A glutamate on a surface loop sits at the heart of this site on a DUF3846 domain-containing protein, with more acidic residues and some hydrophobic patches around it. Its partner here is an 86-residue minibinder. All structures are modeled, so every effect on binding is a prediction and not a measurement.

Target sequence: MRSLSKQPGEGWKVTEIQNELEPLQRAVGGHLESVSLWADACVLCNEEGRIKGMPYNTTICGVSFVGPILIVGTAGEDFSDLTEQQEHALRAMGVVV

Starting binder: GSKVKKRLTFIGTYVDDDGNEWIVRVLVYLDENDNIVRTSVKPRRIGRLIERRVKVESLRLNNKRTVDVRIEGRHITAEKEEEEEF

Modelled complex:
Amino acid sequence: MRSLSKQPGEGWKVTEIQNELEPLQRAVGGHLESVSLWADACVLCNEEGRIKGMPYNTTICGVSFVGPILIVGTAGEDFSDLTEQQEHALRAMGVVV
Amino acid sequence: GSKVKKRLTFIGTYVDDDGNEWIVRVLVYLDENDNIVRTSVKPRRIGRLIERRVKVESLRLNNKRTVDVRIEGRHITAEKEEEEEF
């Protein structure tokens, strides 16, 4: 599954990750939380990142995130590839720098 | 507010009116005196990853081995899967 990945203090990277619970949870460092950006994309983060004291990462659309995060596409109840069109839109809006 | 010292994780299941199977993940956060200071109840369809948000009508922790929750008029007994200390 094509995604955008960001670690605290680092830039955005395009990455491939298995669209399965365990790999996604390892990528964010714990229990997975999904925060909708709009109808077809979301941010994946650690549900307990603040309790665990994870470092600040970035703010997206007024929402602050801590710890490692991903941006992926969504289709109904499934995560999906973040398309090149979706990535370009995120970069054009200044969400992904 | 009280500092979170421990989180208990419970898993339950139910079948909806259309025959779809759901997994309900229940998180119960405890302070050092075992008082509940936060809860999270998020159902997802089996085979899906996106959890949905629901109104929790009631929640009761039973001897830290099970939790009873009511969501959308359904009673679910979830069983402890794991715990973590902070």
């Amino acid at each position: 599954m094509r995604s955008l990945s960001k670690q605290p203090g680092e830039g955005w990277k395009v990455t491939e990750i298995q669209n399965e619970l365990e790999p996604l949870q390892r990528a964010v460092g714990g229990h997975l939380e999904s925060v909708s950006l709009w109808a077809d994309a979301c941010v994946l983060c650690n549900e307990e990142g603040r309790i665990k004291g994870m470092p600040y990462n970035t703010t997206i659309c007024g929402v602050s995130f801590v710890g490692p995060i991903l941006i992926v596409g969504t289709a109904g109840e499934d995560f999906s590839d973040l398309t090149e069109q979706q990535e370009h839109a995120l970069r054009a809006m200044g969400v992904v720098v | 507010g009280s500092k979170v010292k421990k989180r208990l994780t419970f898993i339950g299941t139910y079948v909806d009116d259309d025959g779809n199977e759901w997994i309900v993940r229940v998180l119960v956060y405890l302070d050092e005196n075992d008082n509940i200071v936060r809860t999270s109840v998020k159902p997802r369809r089996i085979g899906r990853l996106i959890e949905r948000r629901v109104k929790v009508e009631s929640l009761r922790l039973n001897n830290k081995r099970t939790v009873d929750v009511r969501i959308e008029g359904r009673h679910i007994t979830a069983e402890k899967e794991e715990e973590e200390e902070f």

That glutamate is the target's E47, met by binder residues R25, S40 and K42. On one side, the binder's Y29 and F86 lean against target I51. On the other, a binder loop carrying R48, L49 and I50 covers the target's L21, E77, D78 and F79.

## Round 1: L27R+G47N

What happens when L27R+G47N adds a charge to the binder's second strand and replaces a loop glycine? Computed binding goes down, and the starting design stays.

L27 only grazes the target, whereas R27 hydrogen-bonds to target H31 and forms a salt bridge with E47. Binder position 47 has no lasting contact either way. However, binder I50 loses its backbone hydrogen bond to target E77, and binder E84 its salt bridge to target K52, losses that may outweigh the gains.

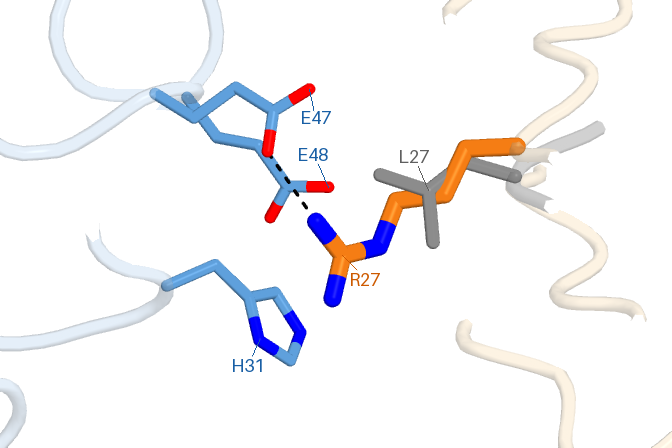
L27R is shown with the old side chain in gray, the new one in orange, and target H31, E47 and E48 in blue. Each close-up shows one of several predicted models, with close polar atoms joined by dashes; the text goes by what most predictions agree on, which may be fewer bonds.

## Round 2: R38W+L49E

How does the binder fare with R38W+L49E? Computed binding drops sharply, and both mutations are discarded.

The variant cannot be placed reliably on the target. Beforehand, R38 on the third strand hardly reaches it, while L49 nestles against target E20, L21 and F79. A glutamate plausibly suits that partly greasy, partly acidic spot poorly, though the tryptophan may share the blame.

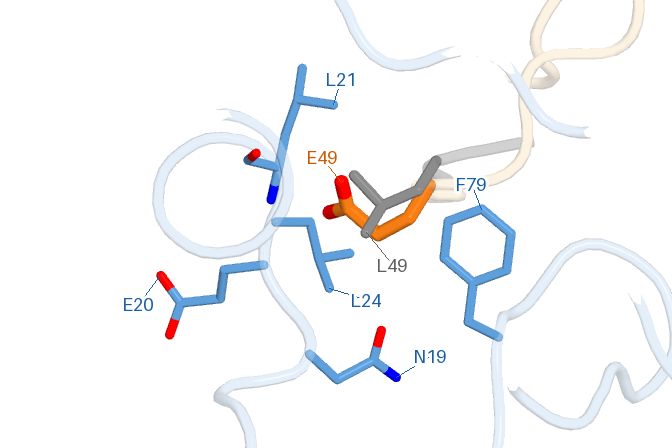
L49E is shown with target E20, L21 and F79.

## Round 3: R7L+Y29K

What if R7L+Y29K moves a positive charge from the first strand to the second? Computed binding falls a long way, so the starting design holds.

R7 forms a salt bridge with target E48, and Y29 hydrogen-bonds to it while resting against I51. L7 still touches target E48 and K29 still touches I51, but both polar bonds vanish. Leaving that carboxylate without these partners is a likely cost.

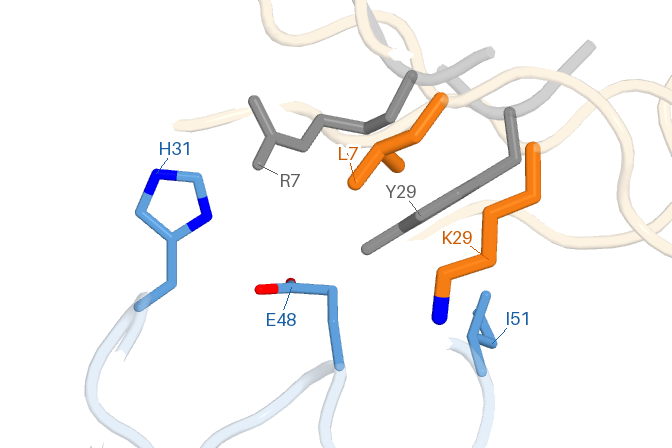
Y29K and R7L appear beside target H31, E48 and I51.

## Round 4: I50E+F86Q

Where does I50E+F86Q, which makes two hydrophobic residues polar, take computed binding? Steeply down, and neither mutation is kept.

No trustworthy model of the complex emerges. I50 originally lies across target T74, E77, D78 and F79, where a glutamate would probably be repelled. Meanwhile the binder's tail gives up the ring that covers target I51 and K52. Either change could be responsible.

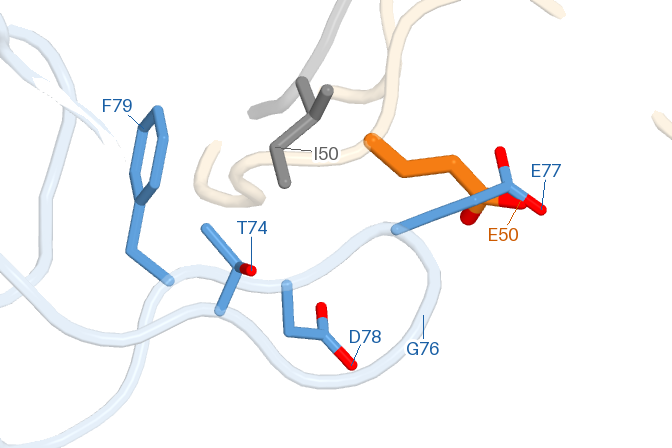
I50E, laid onto the earlier design's pose, is shown with target T74, E77, D78 and F79.

## Round 5: R48K+I50R

And if the loop receives R48K+I50R? Computed binding goes up, making this the best design so far.

K48 preserves the salt bridge to target D78. R50 retains the isoleucine's contacts and adds a hydrogen bond to the backbone of target G76, while binder K42 gains a salt bridge to target E33. Arginine seems well matched here, with a hydrocarbon stem for packing and a positive tip amid acids, although the gain belongs to the pair.

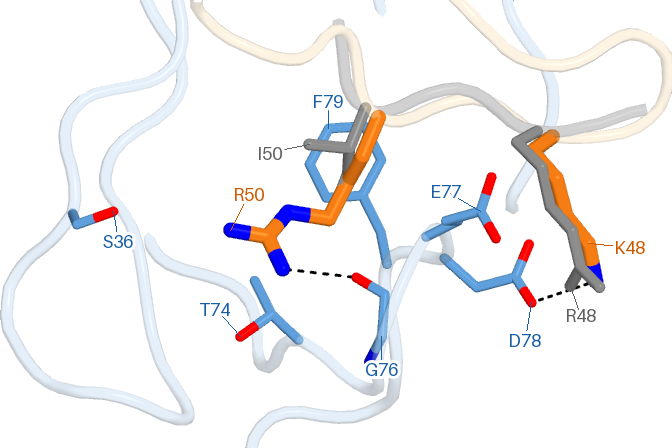
I50R and R48K are shown with target G76, E77, D78 and F79.

## Round 6: R50H

What does R50H do on its own? It sends computed binding far down, and arginine remains.

H50 keeps the hydrogen bonds to the target backbone at G76 and E77, but no longer touches target D78. Histidine is shorter and mostly uncharged, which suggests that reach and charge matter beside this acidic loop.

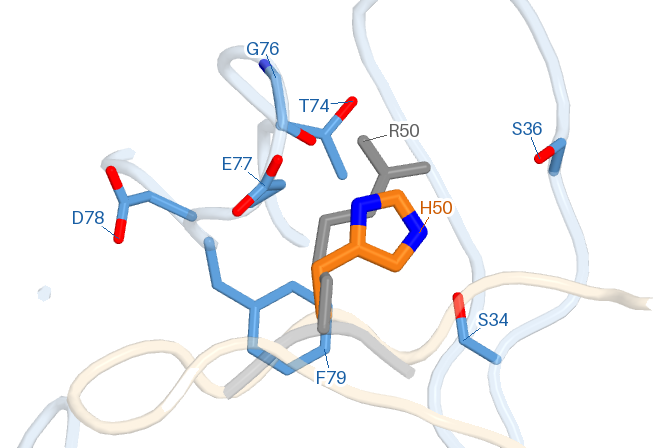
R50H appears among target T74, G76, E77, D78 and F79.

## Round 7: L49A

What comes of trimming the neighboring side chain with L49A? Computed binding rises, and A49 joins K48 and R50 in the best design so far.

Alanine still meets target E20, L21 and F79, giving up only N19. Binder R25 and L27 now settle against target H31, although K48 loses its contact with target E77 and R50 its backbone bond there. A smaller residue may let the whole binder seat itself more comfortably.

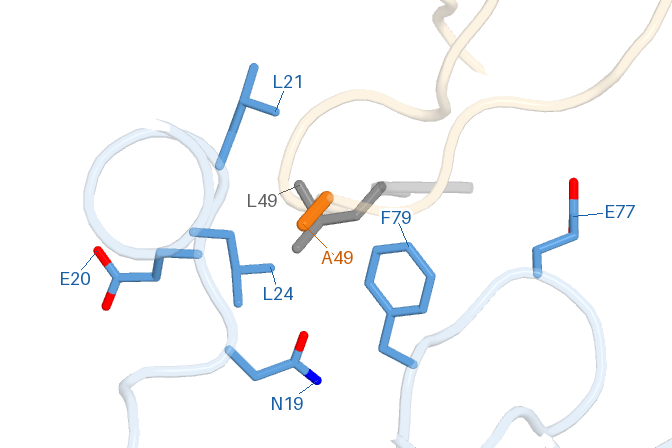
L49A is drawn with target N19, E20, L21 and F79.

## Round 8: R7Q+A49Q

Which way do two glutamines, R7Q+A49Q, move the prediction? Computed binding goes down markedly, and both are dropped.

Q49 makes new hydrogen bonds, to the backbone of target L21 and through its own backbone to target D78. Q7, however, barely reaches target E48, and the salt bridge is gone. That loss, or a larger polar group at binder position 49, may cost more than the new bonds repay.

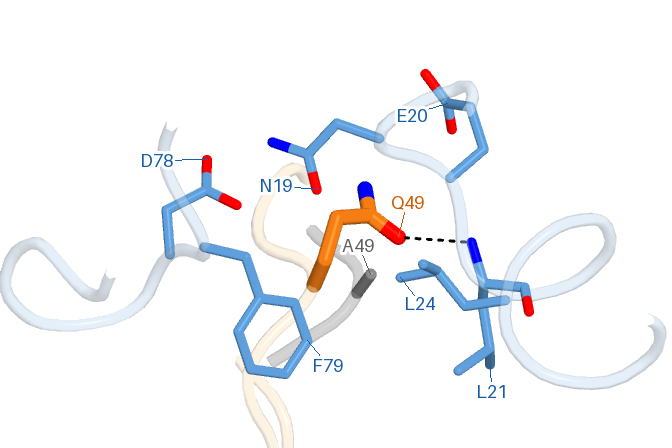
A49Q is shown near target E20, L21, D78 and F79.

## Round 9: S40E+E84K

What follows when S40E+E84K alters the charges on the third and sixth strands? The result is a large fall in computed binding, so the pair is set aside.

S40 hydrogen-bonds to target E47, but E40 finds no stable partner, perhaps because the acids repel. K84 forfeits the salt bridge to target K52 and merely brushes I51. Binder Y29 also loses its hydrogen bond to target E48.

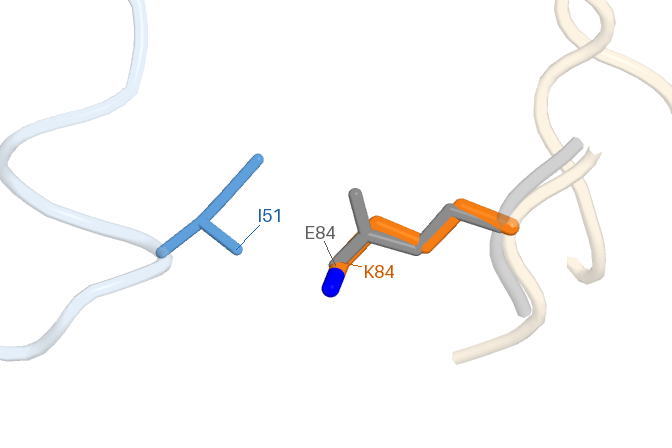
E84K is shown with target I51, the old binder laid onto the new pose.

## Round 10: R45Y+E51K

How about R45Y+E51K, in the third strand and the loop after it? Computed binding sinks substantially, leaving the best design so far unchanged.

Binder E51 scarcely meets the target, while K51 hydrogen-bonds to target S36 and lies against T74, E77 and F79. Y45 abandons the arginine's salt bridge to target E77. The binder's loop appears to rearrange, and its new contacts may not compensate for those it gives up.

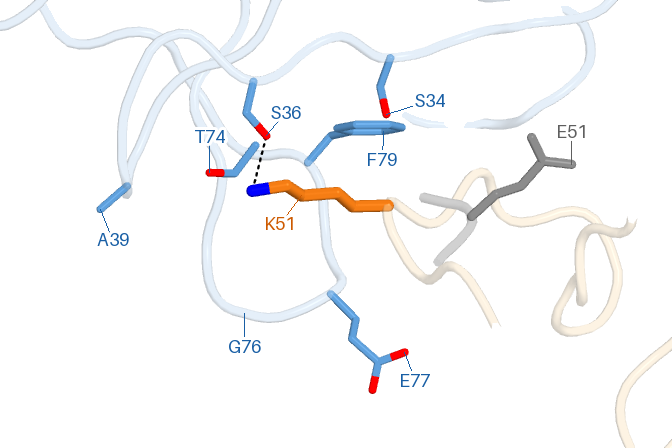
E51K appears with target S36, T74, E77 and F79.

## Round 11: K42V

What is the effect of K42V, midway along the third strand? Computed binding declines, and the lysine stays.

K42 forms salt bridges with target E33 and E47. The short, neutral valine makes no lasting contact, and binder R45 also loses its bridge to target E77. This position seems to need a long, positive side chain that can reach between the acids.

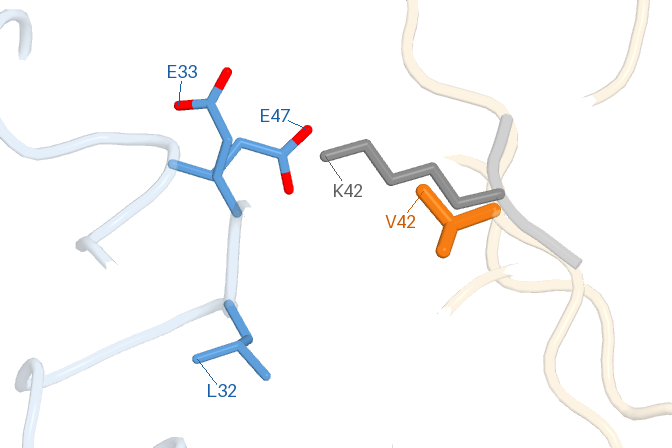
K42V is shown facing target L32, E33 and E47.

## Round 12: F86R

How does the tail respond to F86R? Computed binding goes down heavily, so phenylalanine is retained.

The ring rests on target I51 and K52, whereas arginine finds no settled place. Binder Y29 also slips off target I51, and binder E84 parts from target K52. The phenylalanine probably serves as a hydrophobic anchor that steadies its neighbors.

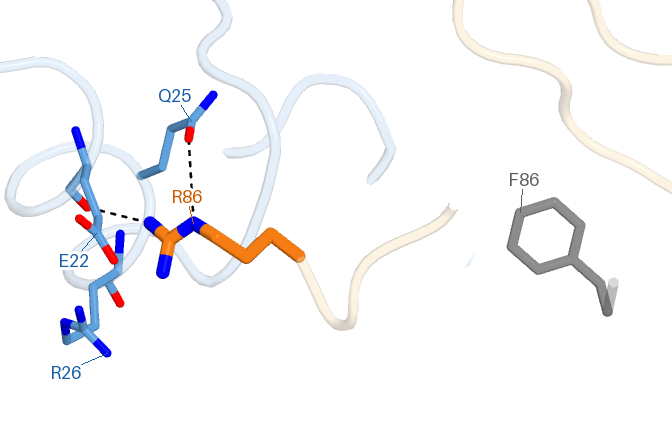
F86R is shown with target E22, Q25 and R26, the old binder laid onto the new pose.

## Round 13: Y29R+S40R

What do two more arginines, Y29R+S40R, bring to the binder's sheet? They bring a steep drop in computed binding and are not carried forward.

R40 replaces serine's hydrogen bond with salt bridges to target E33 and E47. R29 still touches target I51 but loses the tyrosine's hold on E48, as lysine does in round 3. Charge apparently cannot stand in for that ring and hydroxyl, although neither round changes Y29 alone.

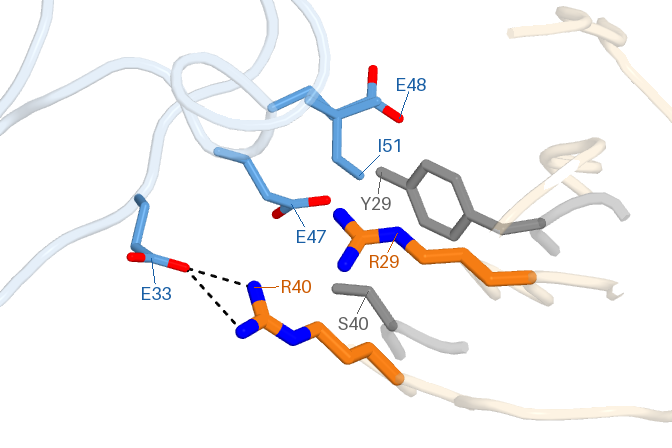
Y29R and S40R are drawn with target E33, E47, E48 and I51.

## Round 14: R38H+E82R

Suppose R38H+E82R removes an arginine from the third strand and adds one to the sixth: what then? Computed binding falls considerably, and the pair is rejected.

In the best design so far, R38 hydrogen-bonds to the backbone of target E47, a link the shorter histidine lacks. Binder position 82 gains a hydrogen bond to target H31, but binder E84 and F86 both let go of target K52. The loosened tail may contribute.

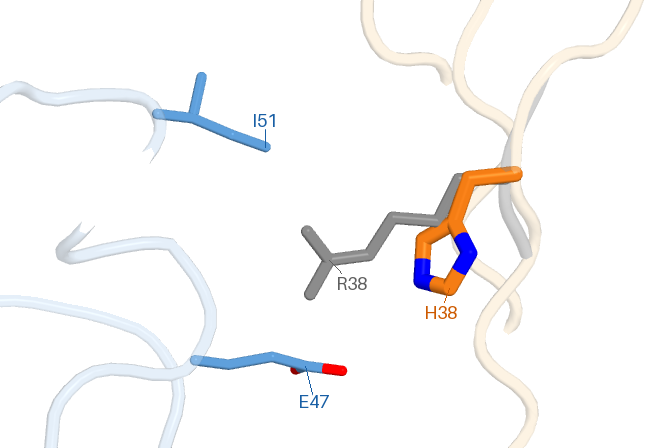
R38H appears beside target E47 and I51.

## Round 15: R44K+E84D

Where do two charge-preserving swaps, R44K+E84D, lead? Computed binding goes far down, so neither stays.

On the third strand, K44 leans on target L21 as R44 does. D84, one methylene shorter than glutamate, loses the salt bridge to target K52. Insufficient reach is the likelier explanation, though the lysine's effect is not separated out.

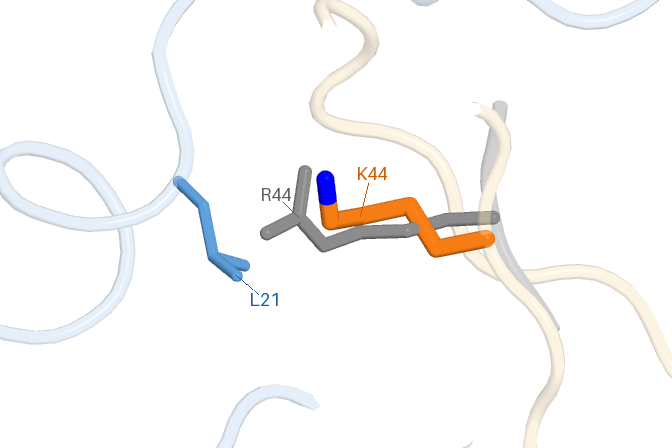
R44K is shown against target L21.

## Round 16: R38Y+R44W

What happens with aromatic rings on the third strand, through R38Y+R44W? Computed binding drops a great deal, and the arginines remain.

W44 maintains contact with target L21, but Y38 loses the hydrogen bond to the backbone of target E47, and binder R45 its salt bridge to target E77. Removing two positive charges may also weaken the modeled attraction to this acidic surface.

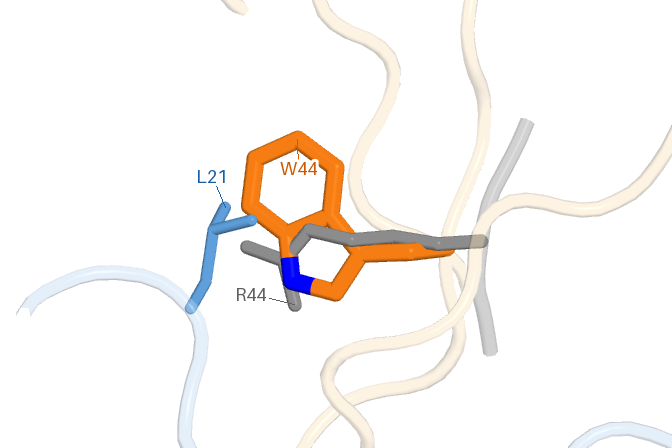
R44W is drawn next to target L21.

## Round 17: P43V+R74Y

What does P43V+R74Y do, on the third and sixth strands? Computed binding goes up, and both mutations are kept.

Neither position holds a contact with the target, before or after. Elsewhere, binder T9 gains a hydrogen bond to target H31, while binder R25 leaves H31 and R38 loses its bond to target E47. These contacts do not explain the gain. Valine suits a strand better than proline, so a more regular sheet is one possibility.

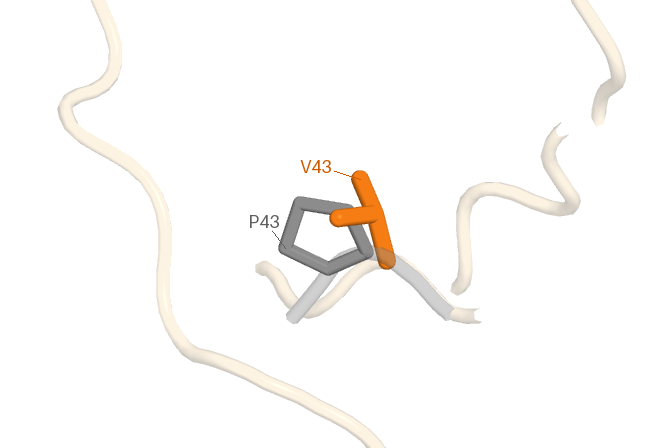
P43V is shown with no target residue close enough to draw.

## What the target asks of a binder

The overall best design carries P43V+R48K+L49A+I50R+R74Y. Its computed binding is far above that of the start, and its interface is predicted with confidence.

Final binder: GSKVKKRLTFIGTYVDDDGNEWIVRVLVYLDENDNIVRTSVKVRRIGKARERRVKVESLRLNNKRTVDVRIEGYHITAEKEEEEEF

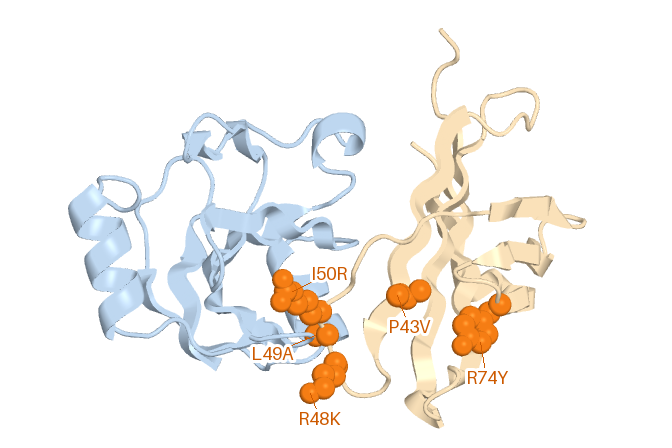
The final complex has the target in pale blue and the binder in pale orange, with side chains that differ from the start as orange spheres.

The predictions favor long, positive side chains placed opposite the target's acids. Binder R25, K42 and R53 surround target E47, with the latter two also reaching E33. Binder R7 pairs with target E48, and binder R45, K48 and R50 line the target's E77 and D78. Single mutations support K42 and R50 most directly.

They also favor a small alanine at binder position 49, against target L21 and F79, and a phenylalanine at 86, over target I51 and K52. Paired mutations suggest keeping the hydroxyls of binder Y29 and S40 for target E48 and E47, and the full length of binder E84 for target K52.

The predictions disfavor acids at binder positions 40, 49 and 50, though each is tried only in a pair, and positive residues in place of the rings at 29 and 86. More broadly, they favor preserving this network, since new hydrogen bonds and salt bridges repeatedly accompany lower computed binding when established contacts are lost along the way.